What makes an antibody Fv bind a Bacillaceae transposase/invertase better?

The target is a transposase/invertase of the TIGR01784 family from Bacillaceae, and its sequence is MLRRKDLLTTTELLEVRKLQNLILGSNSIFKTKRLERRIYEICENAEKRYHEFKGVKNERMDEISRIQDARREGKKEGVKEVVMALRNSGMQLKEISSYTHIDVQELELLLKE
The starting antibody, with each chain numbered sequentially from its own first residue, is VH: QVQLQESGPGLVAPSQSLSITCTVSGFSLSRYYMNWVRQPPGKGLEWLGMIGLFDTTKYNSALKSRLSISKDNSKSQVFLKMNSLHTDDTARYYCARADDVLMKYWGQGTTLTVSS VL: DIVLTQSPASLSASVGETVTITCRASGNIDTNLAWYQQKQGKSPQLLVYYASRLEDGVPSRFSGSGSGTQYSLKINSLQPEDFGSYYCQHYHTFPLTFGGGTKLEIK

Predicted complex (target, then binder):
């Protein structure tokens, strides 16, 4: 659980630390178990968020590869088509940028018609 | 199959520090409370402390200034450290896995003798 | 801290007898009490939890009872394998504490 701290947002990490301090200060076994359940839920949500992201990346690797091929071949319309498909599947431009190494500004220009 | 095994130095001089390792198999340390319990020769059981699911620790009130419990989930190991040893710390030291808070699985224990 | 006082500290009995061991808590532990058996040279083994529930595999001649601050372990028709030491332990609040133990010896 805590070994996946890299999956937590800053807000989530602060909440986990607050919960850990409450556990340390409590002699109640019932309260301790309740607080641990809350920490578990935070970590589980973060892992779910990561696996959803990783699953989208894996399912879209074919499309990402086609973008790189189209750029290498100078096929600007092919790049635009796949970028739009990734957008329509719910991927943000920031995410497309990180996978394809195309700047967000370039992606924005590509999508202007 | 759940297995727990303690290992330690066996013999230590007074005023030195103790380090005992509990190596586990058959389960993940991240899912269970791990406890340390000791038993002086011919005497009863004394709870020393535990480490919880999220690395939070609880200790025996009389000993907490000298105790430290930690774990390494990747090595499947739990560690007990005790500073400023006295001859009264001579005992058999057990690690135990709690199901919930009930110590259901115990190691065989390792003996520590504190003597000059 | 909750202190558990076991009595008697030692007990001699014959095979076939019925014995009762008591555990008194210094404060209400609300049935959050376990009993452990420790045979000579062995690690403790859980017998009873929530004051009265038998752990799987424990013979029905063992029974636990009690509430509040008063608890007992009863062993009907003692068998040779029942001789050893018995400990109560609470898990109501931290720190966890054990009773002083009861050594059950063959008469």
Every structure and every binding outcome described here is computed, not measured.

Is the VH T56H variant predicted to bind the target less or more avidly than the working design, which at this point is the starting antibody? T56 sits in CDR-H2 and packs on target I23 and L24.

Less avidly, by prediction, so the working design keeps T56. The model finds no reliable placement for H56, so no new contacts can be read. A likely reason is that histidine is bulkier and more polar than threonine, which suits two greasy neighbors poorly.

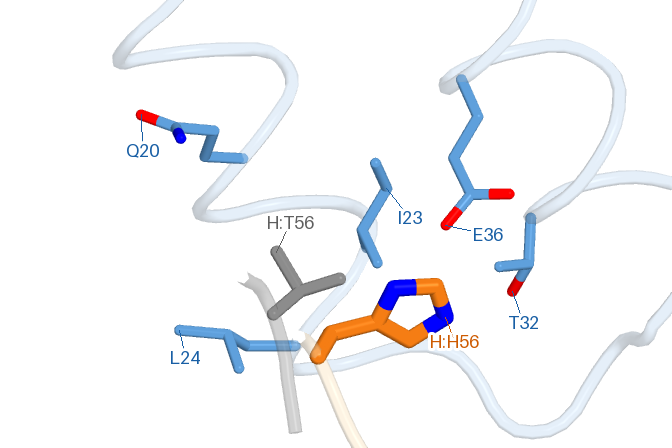
VH T56H, with the old side chain in gray, the new one in orange and target residues including I23 and L24 in blue. Throughout, dashed lines are the polar contacts of just the one model drawn; the discussion ignores those that don't recur across predictions.

Does the VH L53I variant outperform the working design? L53, also in CDR-H2, packs on target E36, and isoleucine is the same size but branches closer to the backbone.

No, it is predicted to underperform, and L53 stays. The variant's binding pose is uncertain, so the contacts do not explain the loss. The altered shape of the side chain may be enough to disturb the fit.

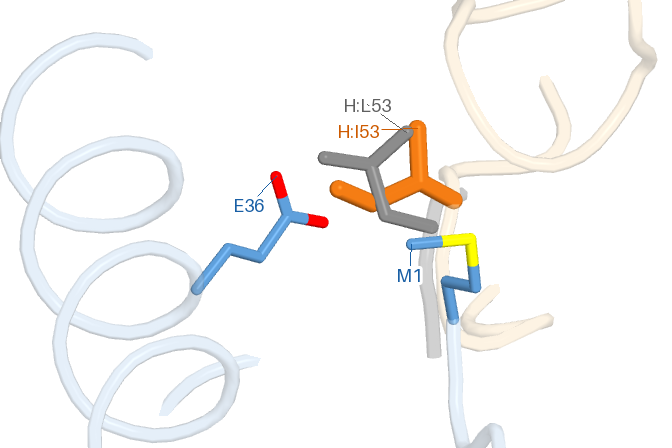
VH L53I, shown with target M1 and E36.

Does VH T56S/K104L with VL T93N make the association less stable? T56 packs on target I23 and L24. K104, in CDR-H3, has no lasting contact with the target, and VL T93, in CDR-L3, only grazes target N27 and I29.

Yes, the complex is predicted to be less stable, and none of the three changes is carried forward. No trustworthy pose emerges. Serine lacks threonine's methyl group, which may weaken packing on I23 and L24, but the three changes came together and the loss cannot be assigned to one of them.

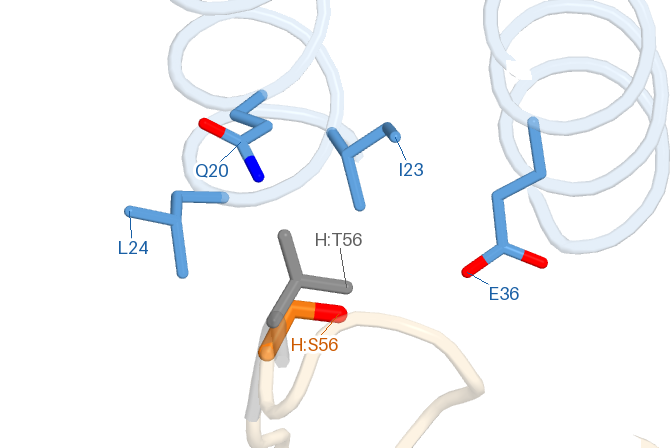
VH T56S, shown with target Q20, I23, L24 and E36.

Is the VL H92W variant predicted to bind less or more avidly? H92 lies in CDR-L3 and makes only slight contact with target I29.

About equally avidly, according to the prediction, so the working design keeps H92. W92 also just brushes I29. The larger aromatic ring gains no real packing, which probably explains why so little changes.

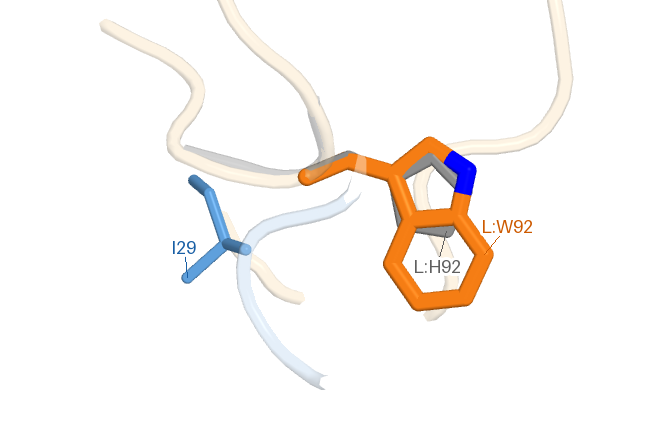
VL H92W, shown with target I29.

Does the VH L53I/D55E variant outperform the working design? L53 packs on target E36, while its CDR-H2 neighbor D55 has no steady contact with the target. The second change keeps the negative charge and lengthens the side chain.

No, it is predicted to underperform, and both original residues stay. The model does not settle on a pose. L53I was unfavorable by itself, and nothing here suggests that a longer acid at 55 makes up for it, though the separate effect of D55E remains unknown.

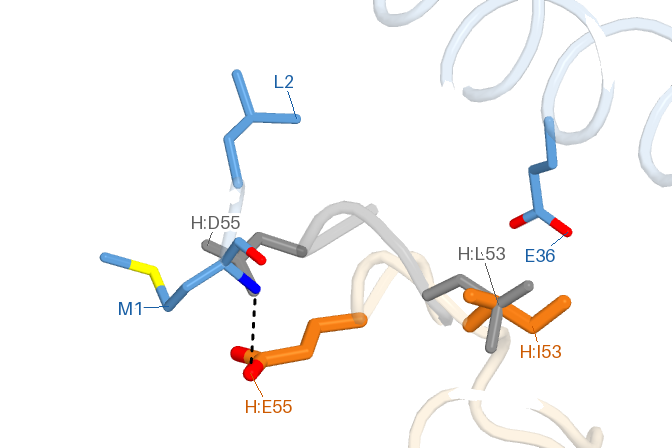
VH L53I/D55E, shown with target M1, L2 and E36.

Does VH L53M/D55A with VL T93V make the association less stable? L53 is the residue against target E36, D55 has no steady partner, and VL T93 lightly touches target N27 and I29.

Yes, stability is predicted to fall, and the working design is unchanged. With no dependable pose, there are no new contacts to compare. Methionine is more flexible than leucine and may hold its place less firmly, but this variant cannot separate that effect from the other two changes.

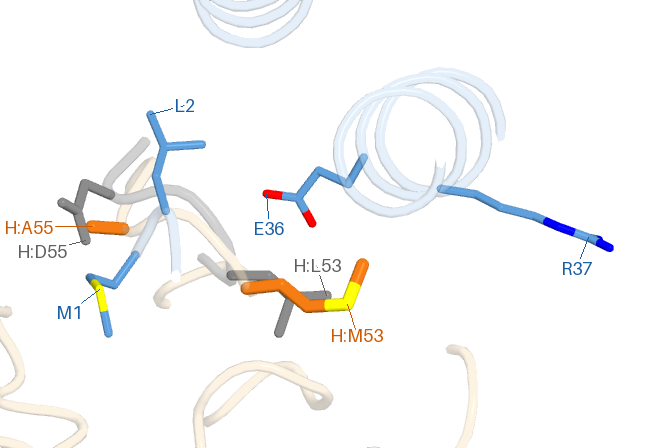
VH L53M/D55A, shown with target M1, L2, E36 and R37.

Is the VH F54I/D55A/T56K variant a less or more avid binder, by prediction? F54 packs on target M1, L2, E36, I39 and Y40, and its backbone hydrogen-bonds to Q20. D55 has no steady contact, and T56 packs on I23 and L24.

Less avid, the model predicts, so all three original residues remain. Its pose is too uncertain to interpret. Isoleucine gives up the broad aromatic face of F54, and lysine brings a charge toward I23 and L24. Either could plausibly hurt, and the variant does not show which does.

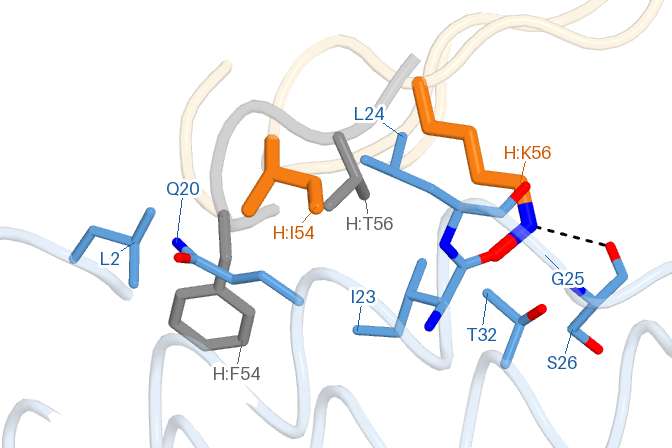
VH F54I/T56K, shown with target residues including L2, Q20, I23 and L24.

Does the VL T93L variant outperform the working design? T93 barely reaches target N27 and I29, and leucine offers a larger, greasier side chain.

No, the two are predicted to perform alike, and T93 stays. L93 does pack on N27, so a contact is gained without a visible benefit. One possible reason is that N27 is polar and rewards a greasy partner poorly.

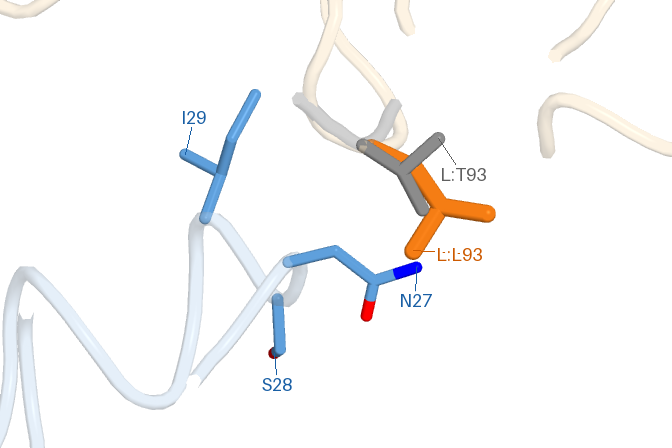
VL T93L, shown with target N27, S28 and I29.

Does VH D55G/T56N make the association less stable? D55 has no steady target contact, while T56 packs on target I23 and L24.

Yes, it is predicted to become less stable, and the pair is not kept. Once more the pose is unresolved. Asparagine is more polar than threonine, which may suit I23 and L24 less well. Glycine could also loosen the loop, so the cause stays shared.

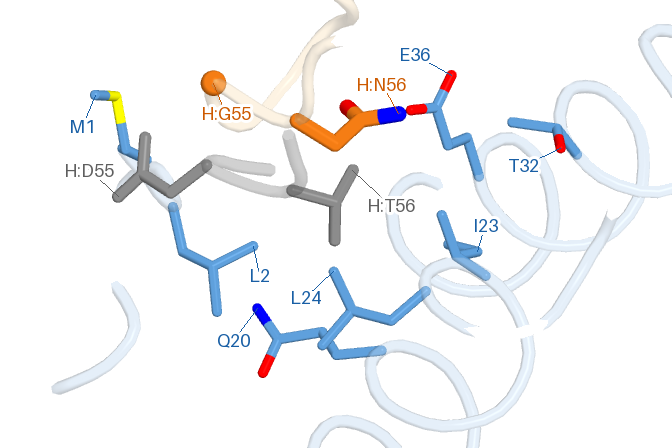
VH D55G/T56N, shown with target residues including M1, I23, L24 and E36.

Is the VH Y33L/F54G/T57Y variant predicted to bind less or more avidly? Y33, in CDR-H1, packs on target E36 and hydrogen-bonds to it. F54 covers M1, L2, E36, I39 and Y40, and T57 lightly touches L24.

Less avidly, by prediction, and the working design keeps all three residues. No convincing pose is found. Leucine cannot make the tyrosine's side-chain hydrogen bond, and glycine has no side chain with which to cover the patch under F54. Those losses are the likeliest reason, though their shares are unknown.

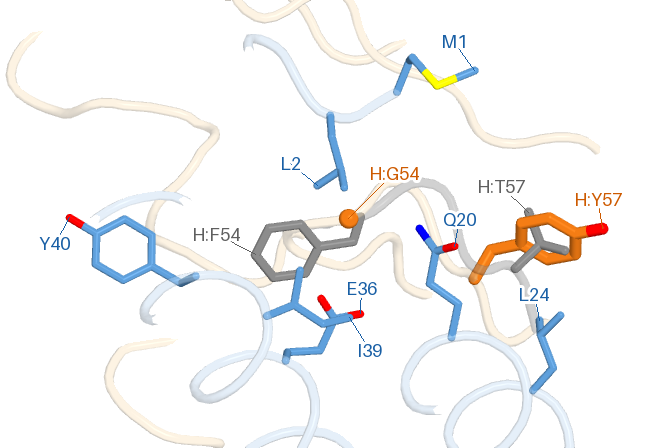
VH F54G/T57Y, shown with target residues including M1, L2, E36, I39 and Y40.

Does VH D55Q with VL Y91W outperform the working design? D55 has no steady partner on the target, and VL Y91, in CDR-L3, just touches target I29.

No, it is predicted to underperform, and neither change is adopted. The pose is unclear, and the slight original contacts do not explain the result. Losing the negative charge at 55 and enlarging the ring at 91 are both possible contributors.

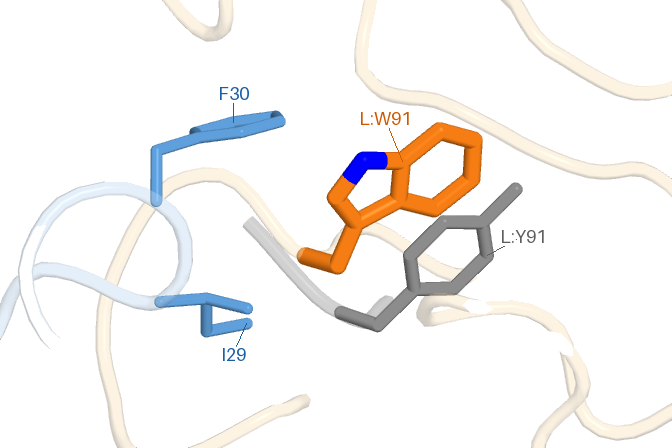
VL Y91W, shown with target I29 and F30.

Does VL F94G make the association less stable? F94, in CDR-L3, packs on target N27, I29 and T32, and shares a backbone-to-backbone hydrogen bond with N27.

Yes, it is predicted to become less stable, so F94 stays. The model gives no firm pose for G94. As this is a single change, the loss belongs to it, most likely because glycine removes the whole aromatic side chain from the contact.

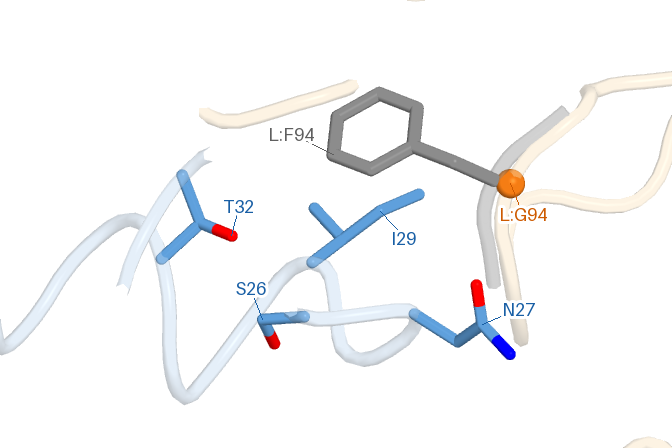
VL F94G, shown with target S26, N27, I29 and T32.

Is the VH S30W/A98T variant predicted to be less or more avid than the working design? S30 is in CDR-H1 and A98 in CDR-H3, and neither has a steady contact with the target.

More avid, by prediction, and with both changes it becomes the new working design. W30 packs on target L2 and R3, while T98 still touches nothing steadily. Y33 gains a hydrogen bond to the backbone of K33, the backbone of L53 bonds to E36, and V101 packs on I29. The large aromatic surface of W30 is a likely contributor, but the two changes were not tested apart.

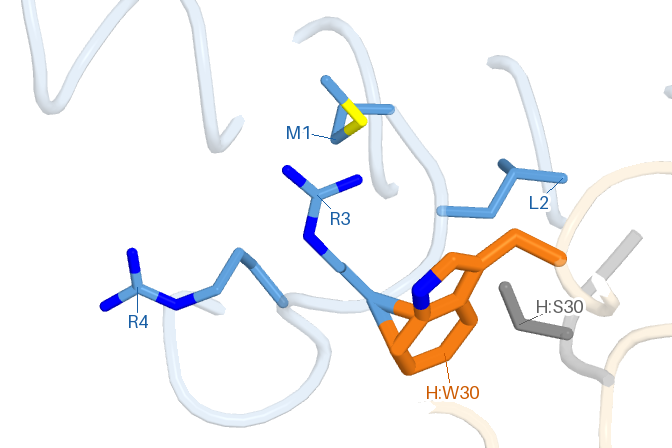
VH S30W, shown with target M1, L2, R3 and R4.

Does the VH D100G variant outperform this working design? D100, in CDR-H3, forms a salt bridge with target K33.

No, the two are predicted to perform alike, and D100 is retained. G100 loses the salt bridge, but its backbone hydrogen-bonds to K33. Y33 loses its bond to the K33 backbone. The new backbone bond may partly offset what is lost.

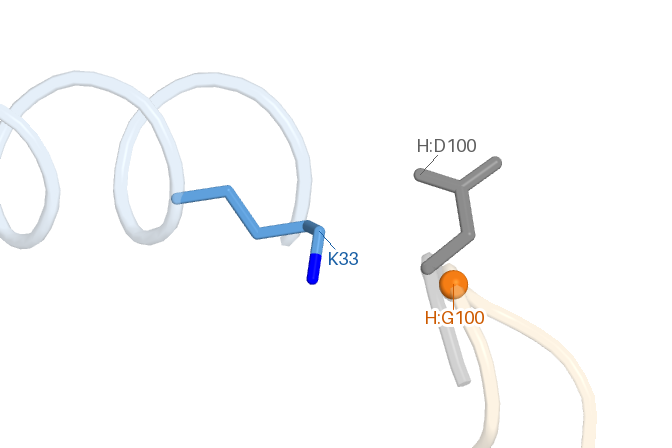
VH D100G, shown with target K33.

Does VH G52L make the association less stable? G52, in CDR-H2, barely meets target E36, and leucine adds a greasy side chain where there was none.

No, it is predicted to become far more stable, and G52L joins the working design. L52 packs on T32 and E36. Nearby, M50 packs on I29, V101 packs on K33, and the backbone of F54 bonds to that of M1, while Y33 loses its bond to the K33 backbone. The single change earns the credit, probably because leucine fills space that glycine left open.

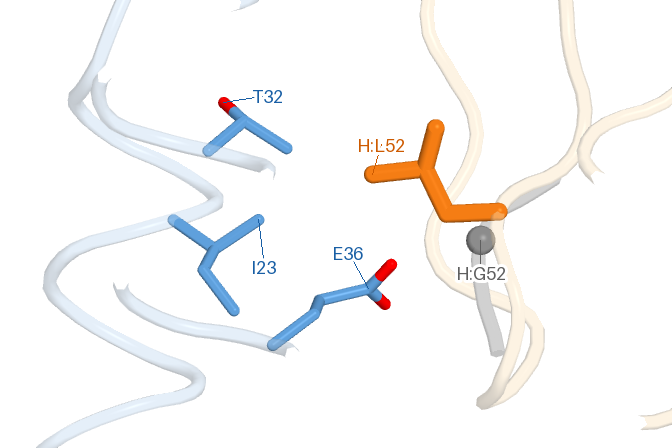
VH G52L, shown with target I23, T32 and E36.

Is VH L102T with VL T31D/L96F predicted to bind less or more avidly? L102 is in CDR-H3, T31 in CDR-L1 and L96 in CDR-L3, and none has a steady contact with the target.

More avidly, the prediction says, and all three changes enter the working design. F96 now packs on target I29, whereas T102 and D31 still make no steady contact. Y33 packs on I29 and hydrogen-bonds to both the side chain and the backbone of T32, while V101 no longer packs on K33. An aromatic ring against I29 is a sensible source of the gain, but the other two changes could also contribute.

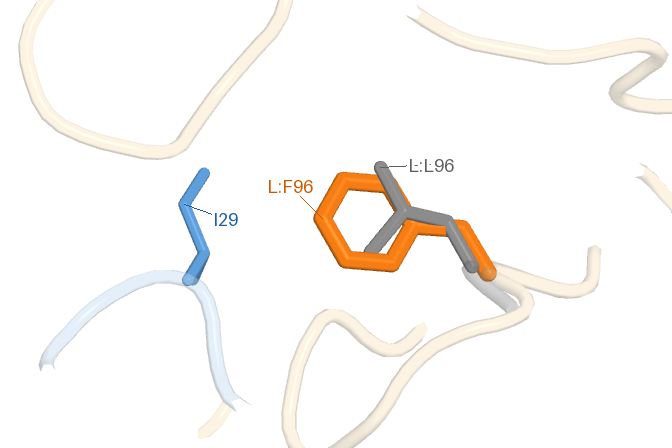
VL L96F, shown with target I29.

Does the VL Y91K variant outperform the working design? In the current pose, Y91 packs on target F30.

No, it is predicted to underperform by a wide margin, and Y91 stays. K91 only skims I29 and F30, and Y33 loses its hydrogen bonds to T32 and to the K33 backbone. A flexible, charged lysine is probably a poor replacement for an aromatic ring beside F30.

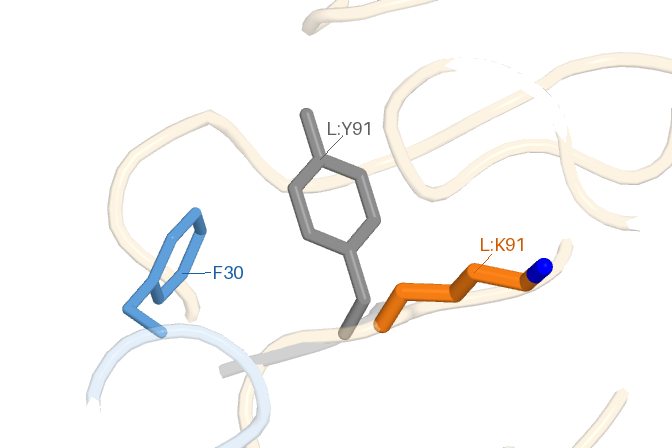
VL Y91K, shown with target F30.

Does VH L52R/D100S make the association less stable? L52 packs on target T32 and E36. D100 has a salt bridge with K33, and its backbone also hydrogen-bonds to K33.

Yes, it is predicted to become far less stable, and neither change is kept. R52 packs on T32 and hydrogen-bonds to it, but no longer packs on E36. S100 keeps the backbone bond and loses the salt bridge. W30 gives up L2, and Y33 gives up its bonds to T32, while L53 gains packing on Y40. Replacing a greasy side chain with a long charged one may be costly here, though the two changes are not separated.

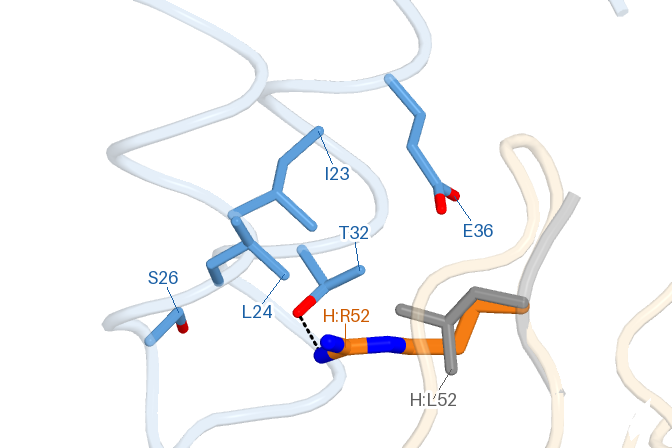
VH L52R, with the old binder laid onto the new pose, shown with target residues including I23, T32 and E36.

Which design is best overall? It is the working design with VH S30W/G52L/A98T/L102T and VL T31D/L96F, predicted to bind far better than the starting antibody. Its sequence is VH: QVQLQESGPGLVAPSQSLSITCTVSGFSLWRYYMNWVRQPPGKGLEWLGMILLFDTTKYNSALKSRLSISKDNSKSQVFLKMNSLHTDDTARYYCARTDDVTMKYWGQGTTLTVSS VL: DIVLTQSPASLSASVGETVTITCRASGNIDDNLAWYQQKQGKSPQLLVYYASRLEDGVPSRFSGSGSGTQYSLKINSLQPEDFGSYYCQHYHTFPFTFGGGTKLEIK

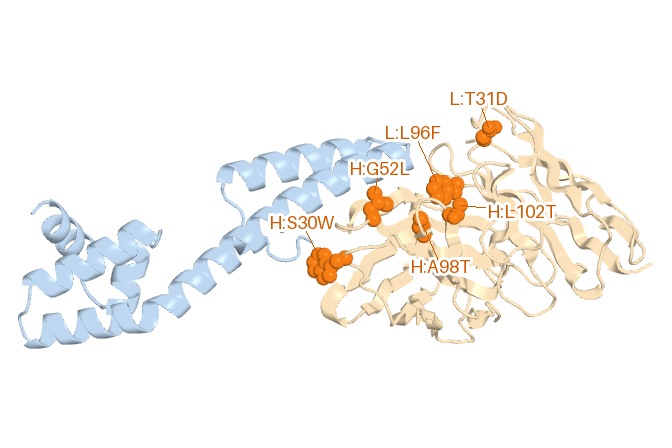
The whole final complex, with the target in pale blue, the binder in pale orange and the side chains that differ from the start as orange spheres.

What, then, does this target want from a binder? The predictions favor a broad, mostly greasy and aromatic surface, with hydrogen bonds around it. In VH, leucine at 52 has the clearest support, as it packs on T32 and E36. Leucine at 53 is also favored, since isoleucine alone was predicted to be unfavorable. Position 56 seems to want a small side chain with some greasy character against I23 and L24: the predictions were worse for histidine alone, and for serine, lysine and asparagine in combinations.

An aromatic residue at VH 54 covers L2, E36, I39 and Y40, and tyrosine at VH 33 bonds to T32, K33 and E36, but both were tested only alongside other changes. Tryptophan at VH 30 reaches M1, L2 and R3, with the same caution. In VL, the predictions favor keeping F94 against N27, S28 and I29 and Y91 against F30, and F96 against I29 looks helpful but unproven by itself. Positions 92 and 93 are predicted to tolerate the single changes tried.

What the predictions advise avoiding is glycine at VL 94, lysine at VL 91 and, less certainly, arginine at VH 52. The acid at VH 100 pairs with K33, yet losing it alone made little predicted difference in an earlier working design. D55 in VH contacts M1 in the final model, but its replacements were never tested alone, so its importance remains open.